Q: What is the target?

A: Phosphopantetheine adenylyltransferase from Neisseria meningitidis serogroup B, an enzyme of coenzyme A synthesis.

Q: Here is the target's sequence: MLPNTPRRAVYAGSFDPPTLGHLWMIRQAQSMFDELIVAIGINPDKRSTYTVAERQDMLCDITKMFPNVRTDVFENRFLVHYAREVDAGFIVRGIRSASDYEYERSMRHINSDLAPEISTVFLMPPREIAEVSSTMVKGLVGPEGWTETIHRYVPQAVYEKILAEHQHEN

And the starting 65-residue minibinder: GKEEEFLRKIEELERDSSEKTIREVLKEMDRDDLIAFALLVMKNVKDEKLKFKFSMYINFFVDYA

Folding the sequences together gives this model.
Amino acid sequence: MLPNTPRRAVYAGSFDPPTLGHLWMIRQAQSMFDELIVAIGINPDKRSTYTVAERQDMLCDITKMFPNVRTDVFENRFLVHYAREVDAGFIVRGIRSASDYEYERSMRHINSDLAPEISTVFLMPPREIAEVSSTMVKGLVGPEGWTETIHRYVPQAVYEKILAEHQHEN
Amino acid sequence: GKEEEFLRKIEELERDSSEKTIREVLKEMDRDDLIAFALLVMKNVKDEKLKFKFSMYINFFVDYA
């Protein structure tokens, strides 16, 4: 008899900041798996706009209604190795474009070699959400009317944190 | 444009494929740039060992993007 093993998935990213695209992915993935880890990856070679603590607070706020979701942080490791360390059999990724699909198809051989036991699940967000990125959100901050503009692209808790941060930058 | 810039970076990496040089090239790219760069690497790099090495580092950066 095989033991009853919960289906645990990892959804990783920078979340700098989290967007409605990320939230859509989290909602879909948590409905598909027994457990979902929303994991902030730290790449020491890249600068972030928000600290890890700020990003984790934002993720906790937007996922607190999902009892099977928790957040985590990992640093300077291949995602498949992190997933193995947390005993996750699944990785969830988004496909937003034809280029994303071509990239992911091409990477299958590499990922299969590194961790053949981990399955990758691809989800395709609706187009209007798929084009929202953290880089786009960050680029919209500043010009007149920016607060109304970014509100359409981030969850409320993230919006509130972005506003609070800008009240103190002068 | 950007494709020509990325092709020049591929030539740079083929001349110096050290981890340091790879990370320096990739660190300035956002997710969309990394994916576009990966596709150009797969199309243009003929040395299979280098192609695999570059792809592994690009995949690492995409996973954190």

Where does it sit?

A: Against a helical stretch of the target from S99 to L114, the segments G41 to K46 and F74 to H81, and nearby A12 to S14, R93 and R96. Every structure here, and every gain, loss or tie, is a computational estimate rather than a measurement.

Q: Each variant edits the binder's running best. Is F60A predicted to weaken binding?

A: Yes, greatly. F60, in the binder's fourth helix, rests against target N76, R77 and F78. With alanine, no reliable complex emerges, suggesting that the large ring anchors this region.

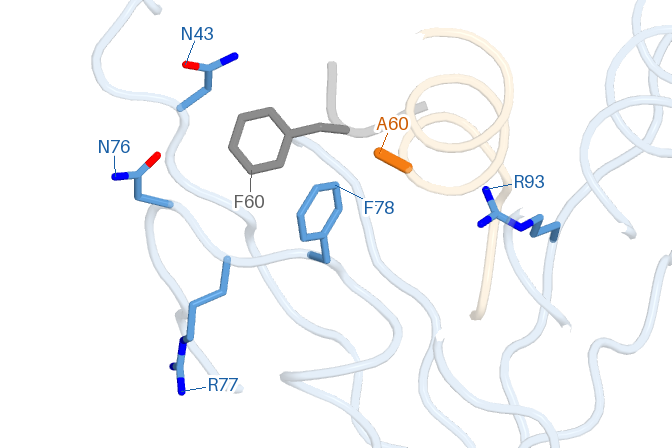
F60A laid onto the earlier pose near target N76, R77 and F78, with the old side chain gray, the new orange and the target blue. The close-ups each come from a single predicted structure, whose polar contacts are dashed; a bond that most other predictions lack is treated as absent in the text.

Q: Classify predicted binding with L26A/Y64H as increased, decreased or unchanged.

A: Sharply decreased, with no dependable placement. Binder L26 only grazes target K46, whereas Y64, in the tail, contacts target G41, I42, N43 and F74 and hydrogen-bonds to the N76 and R77 backbone. Smaller, more polar histidine may fit poorly, though losing leucine could also unsettle the fold.

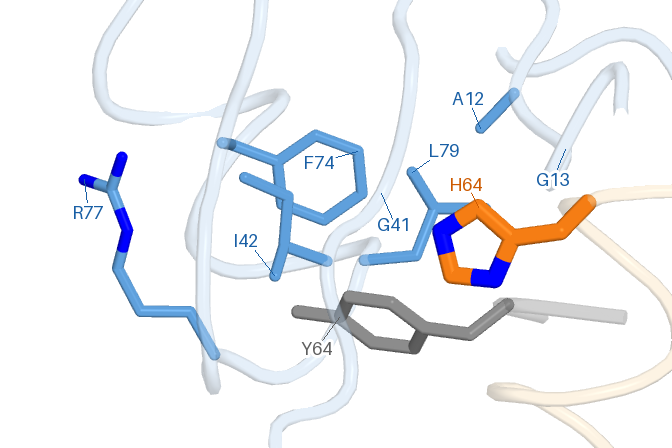
Y64H laid onto the earlier pose near target G41, I42, F74 and R77.

Q: Give me a call on A65S: keep, cut or indifferent?

A: Keep; predicted binding improves. The binder's terminal alanine merely brushes target G13 and S14, while serine makes a backbone-to-backbone hydrogen bond with S14. That bond doesn't use the hydroxyl, so the benefit may come from repositioning the tail.

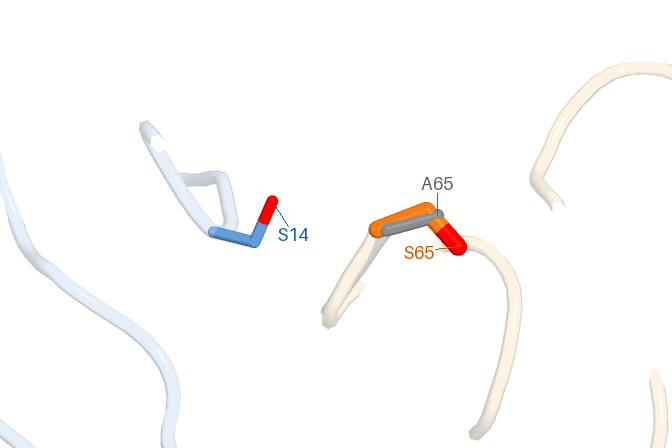
A65S beside target S14.

Q: I only have budget for variants that improve binding. Does K27S/N59Q qualify?

A: It does; computed binding rises, and both edits carry forward. Binder 27, in the second helix, loosens its contact with target D45. In the fourth helix, the longer Q59 stays against target M107 and hydrogen-bonds to N111 instead of Y103. Its reach may help, but neither edit is tested alone.

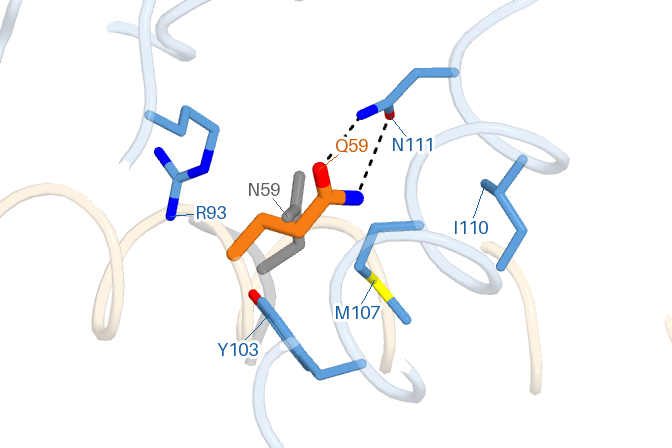
N59Q among target Y103, M107 and N111.

Q: Is F52Y expected to weaken binding?

A: No, binding looks unaffected, so F52 stays. This fourth-helix ring keeps target I110, gains a hydrogen bond to D113 and loses L114. Binder S65 also loses its backbone bond, so gains and losses may cancel.

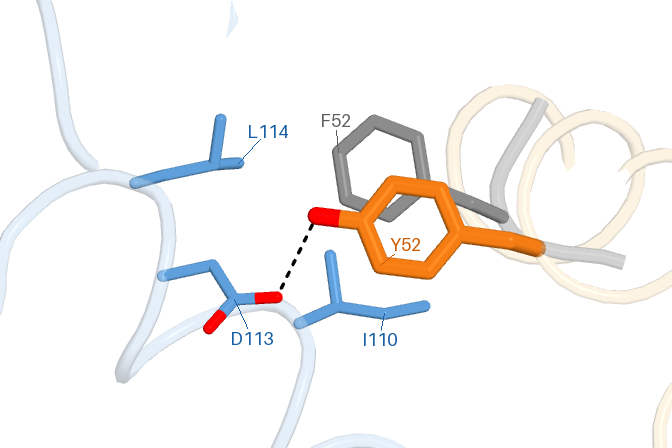
F52Y near target I110, D113 and L114.

Q: How would you classify the predicted effect of M42Q/D63G?

A: A large decrease. M42, in the binder's third helix, lies against target S106, M107 and I110, which polar glutamine hardly reaches. Glycine at 63 gives up a salt bridge to target R93 and contact with L79, and may loosen the fourth helix. Either could be responsible.

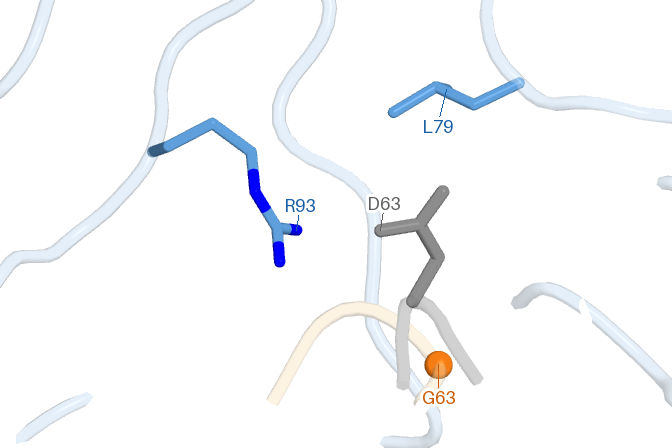
D63G near target L79 and R93.

Q: Keep, cut or indifferent on R31Q/Y57W?

A: Indifferent; modelled binding is flat, and neither is adopted. R31, in the binder's third helix, pairs with target D100 but sits near the like-charged R93, and glutamine removes both interactions. In the fourth helix, W57 settles against target F78, which tyrosine only skims, but the tail loses backbone hydrogen bonds.

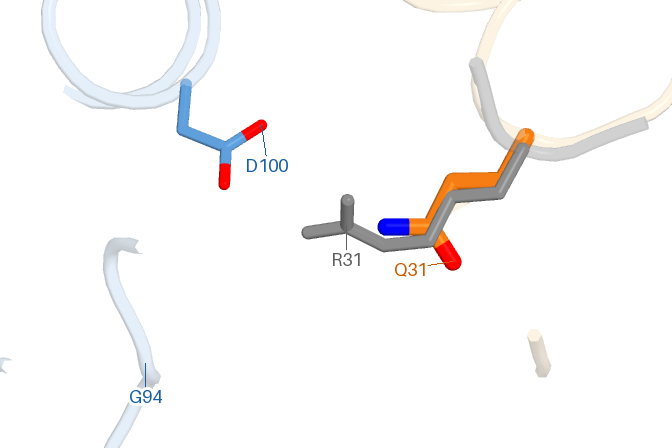
R31Q near target G94 and D100.

Q: Does R31Q/F61K earn a place in the budget?

A: No; predicted binding goes down. Binder 31 again loses target D100. F61, in the fourth helix, covers target N43, D45 and K46, while lysine makes only glancing contact. Since R31Q also appears in a neutral variant, the missing ring is the likelier cause.

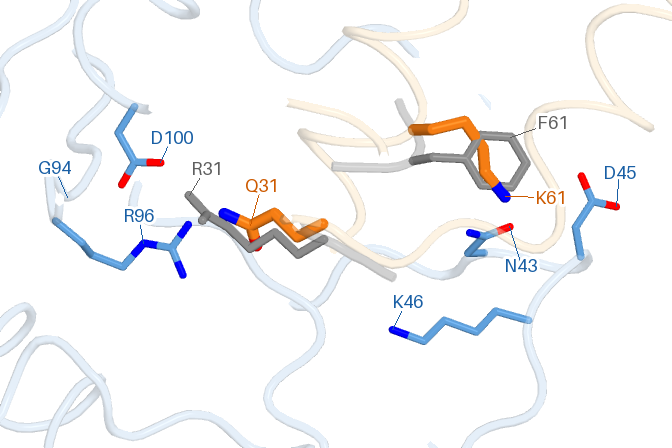
R31Q/F61K with target N43, D45, K46, R96 and D100.

Q: Does I58F/F61Q weaken binding in the model?

A: Yes, it does. In the fourth helix, F58 turns a faint contact with target Y103 into a backbone hydrogen bond, and Q61 hydrogen-bonds to target N43 and D45. Yet the ring at 61 is gone and binder M42 loses its packing. The new bonds seem not to replace that buried surface.

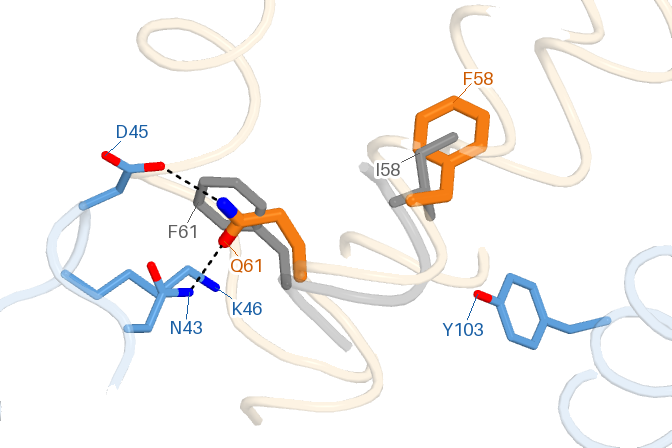
I58F/F61Q with target N43, D45, K46 and Y103.

Q: Increased, decreased or unchanged for M29A/R31K?

A: Strongly decreased, by prediction. Binder loop residue 29 keeps its backbone bond to target K46. K31 loses the salt bridge to target D100 and sits near positive R96, so it may suffer repulsion without compensation. Methionine might also support the binder's fold.

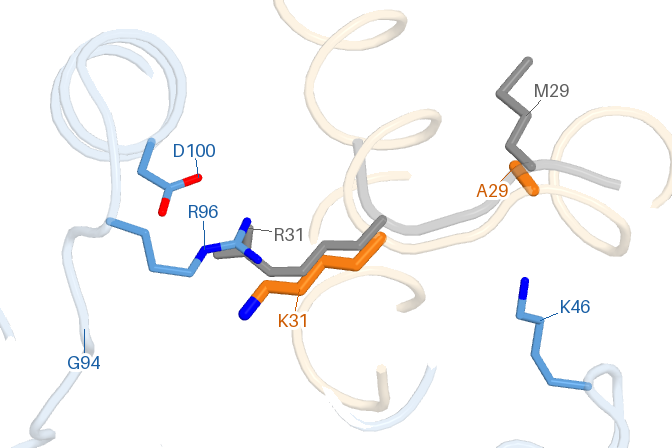
M29A/R31K near target K46, R96 and D100.

Q: What's your call on M42P/Q59N?

A: Cut; computed binding worsens. Proline, which tends to disrupt helices, leaves binder 42 without lasting target contact. N59 swaps target N111 back for Y103. The two effects can't be separated.

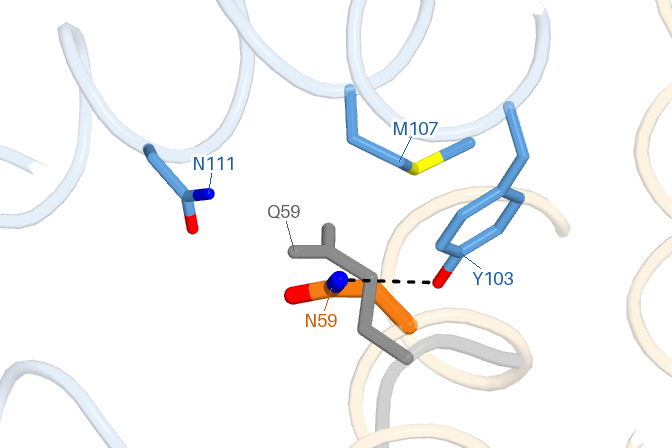
Q59N among target Y103, M107 and N111.

Q: Is M29E/Q59W worth the budget?

A: No; predicted binding falls steeply, and the complex is too uncertain to read. Glutamate puts a charge in the binder loop beside target K46, while tryptophan replaces the amide bonded to target N111. Crowding near target M107 is plausible but unproven.

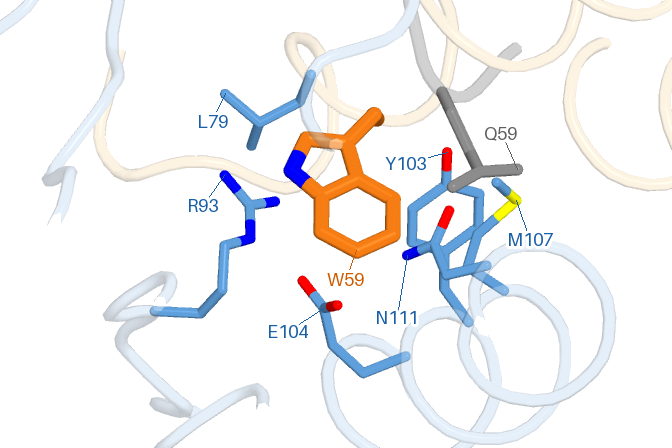
Q59W laid onto the earlier pose near target Y103, M107 and N111.

Q: Is Y57W/Y64F predicted to weaken binding?

A: No, it strengthens it, and both edits join the running best. Binder W57 again meets target F78. Without the hydroxyl, F64 gives up hydrogen bonds to the target's R77 and L79 backbone and nestles against A12, G13, G41, F74 and L79. This largely nonpolar pocket may suit a plain ring, although W57 could share the credit.

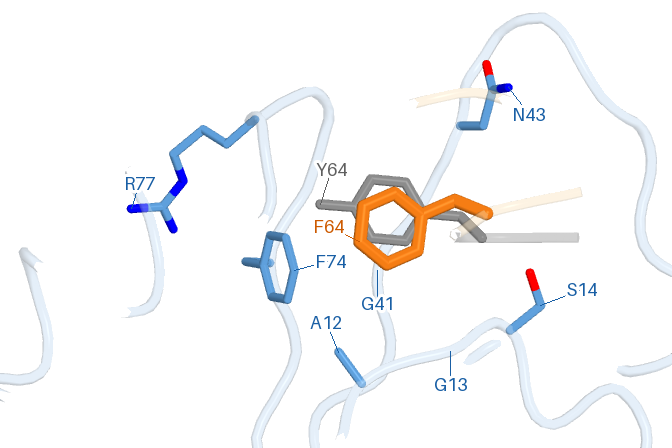
Y64F among target A12, G13, G41 and F74.

Q: Classify the expected effect of R31Y/F52R on binding.

A: Increased, so both are retained. Binder Y31 hydrogen-bonds to target R96 and D100, with no positive charge for R96 to repel. R52 loses target L114 but keeps I110 and forms a salt bridge with D113. Both look complementary, and either may drive the gain.

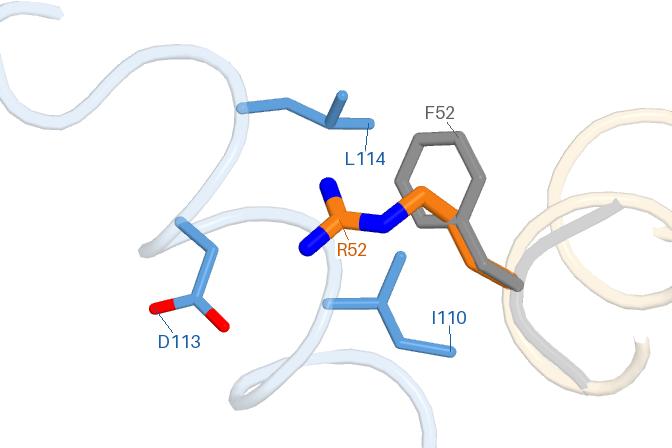
F52R near target I110, D113 and L114.

Q: Keep, cut or indifferent for F60Y/F64W?

A: Cut; modelled binding is much worse. Binder Y60 holds target N76, R77 and F78 but loses N43. W64 retains only target G41 from the pocket, suggesting that it is too bulky, though the hydroxyl at 60 may also cost something.

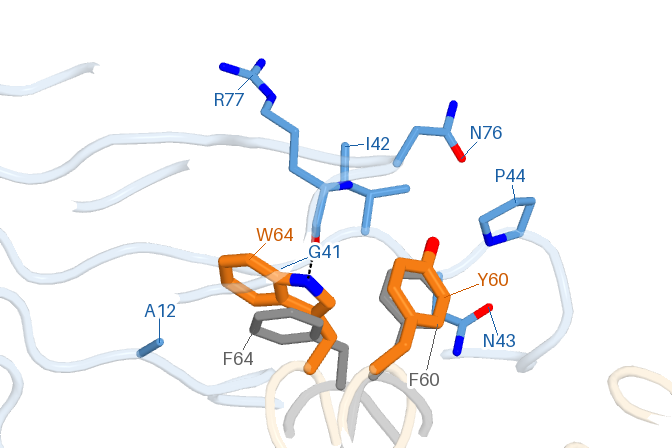
F60Y/F64W near target A12, G41, N43, N76 and R77.

Q: With my budget, does S65D qualify?

A: It doesn't; predicted binding drops. The backbone bond to target S14 survives, but binder F64 loses target A12 and its backbone bond to N43, and binder M42 loses target M107. The added charge may displace the tail.

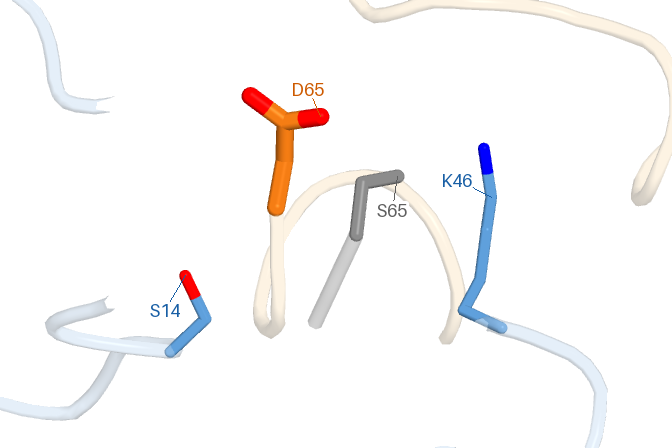
S65D near target S14 and K46.

Q: Which design is best overall?

A: The one carrying K27S/R31Y/F52R/Y57W/N59Q/Y64F/A65S, with a confidently modelled interface and far better predicted binding than the start.

Its sequence is: GKEEEFLRKIEELERDSSEKTIREVLSEMDYDDLIAFALLVMKNVKDEKLKRKFSMWIQFFVDFS

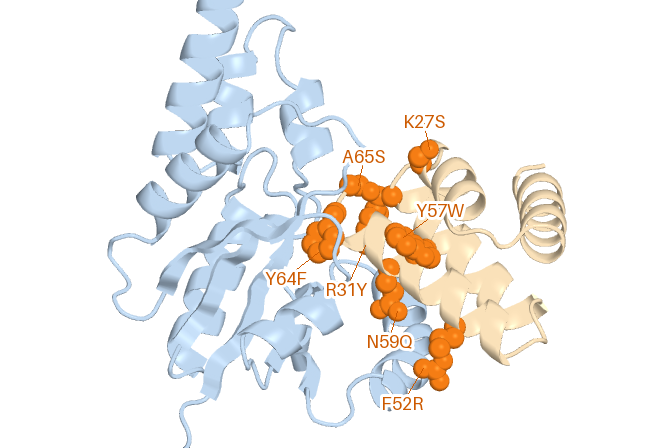
The final complex, with the target pale blue, the binder pale orange and changed side chains as orange spheres.

Q: What does this target want from a binder?

A: The predictions favor an aromatic cluster: binder F60 against target N76 to F78, F61 over N43, D45 and K46, and F64 in the pocket by A12 and F74, followed by a small, uncharged S65. Along the target's helix, they favor nonpolar M42 by M107 and the amide of Q59 reaching N111. The best design also matches polar groups, with binder Y31 at target R96 and D100, R52 at D113, and D63 at R93.

They disfavor alanine at binder 60 and aspartate at 65. Less certainly, because the edits come in pairs, they argue against polar replacements at 42 or 61, proline at 42, glycine at 63, lysine at 31, replacing M29, histidine at 64, and tryptophan at 59 or 64.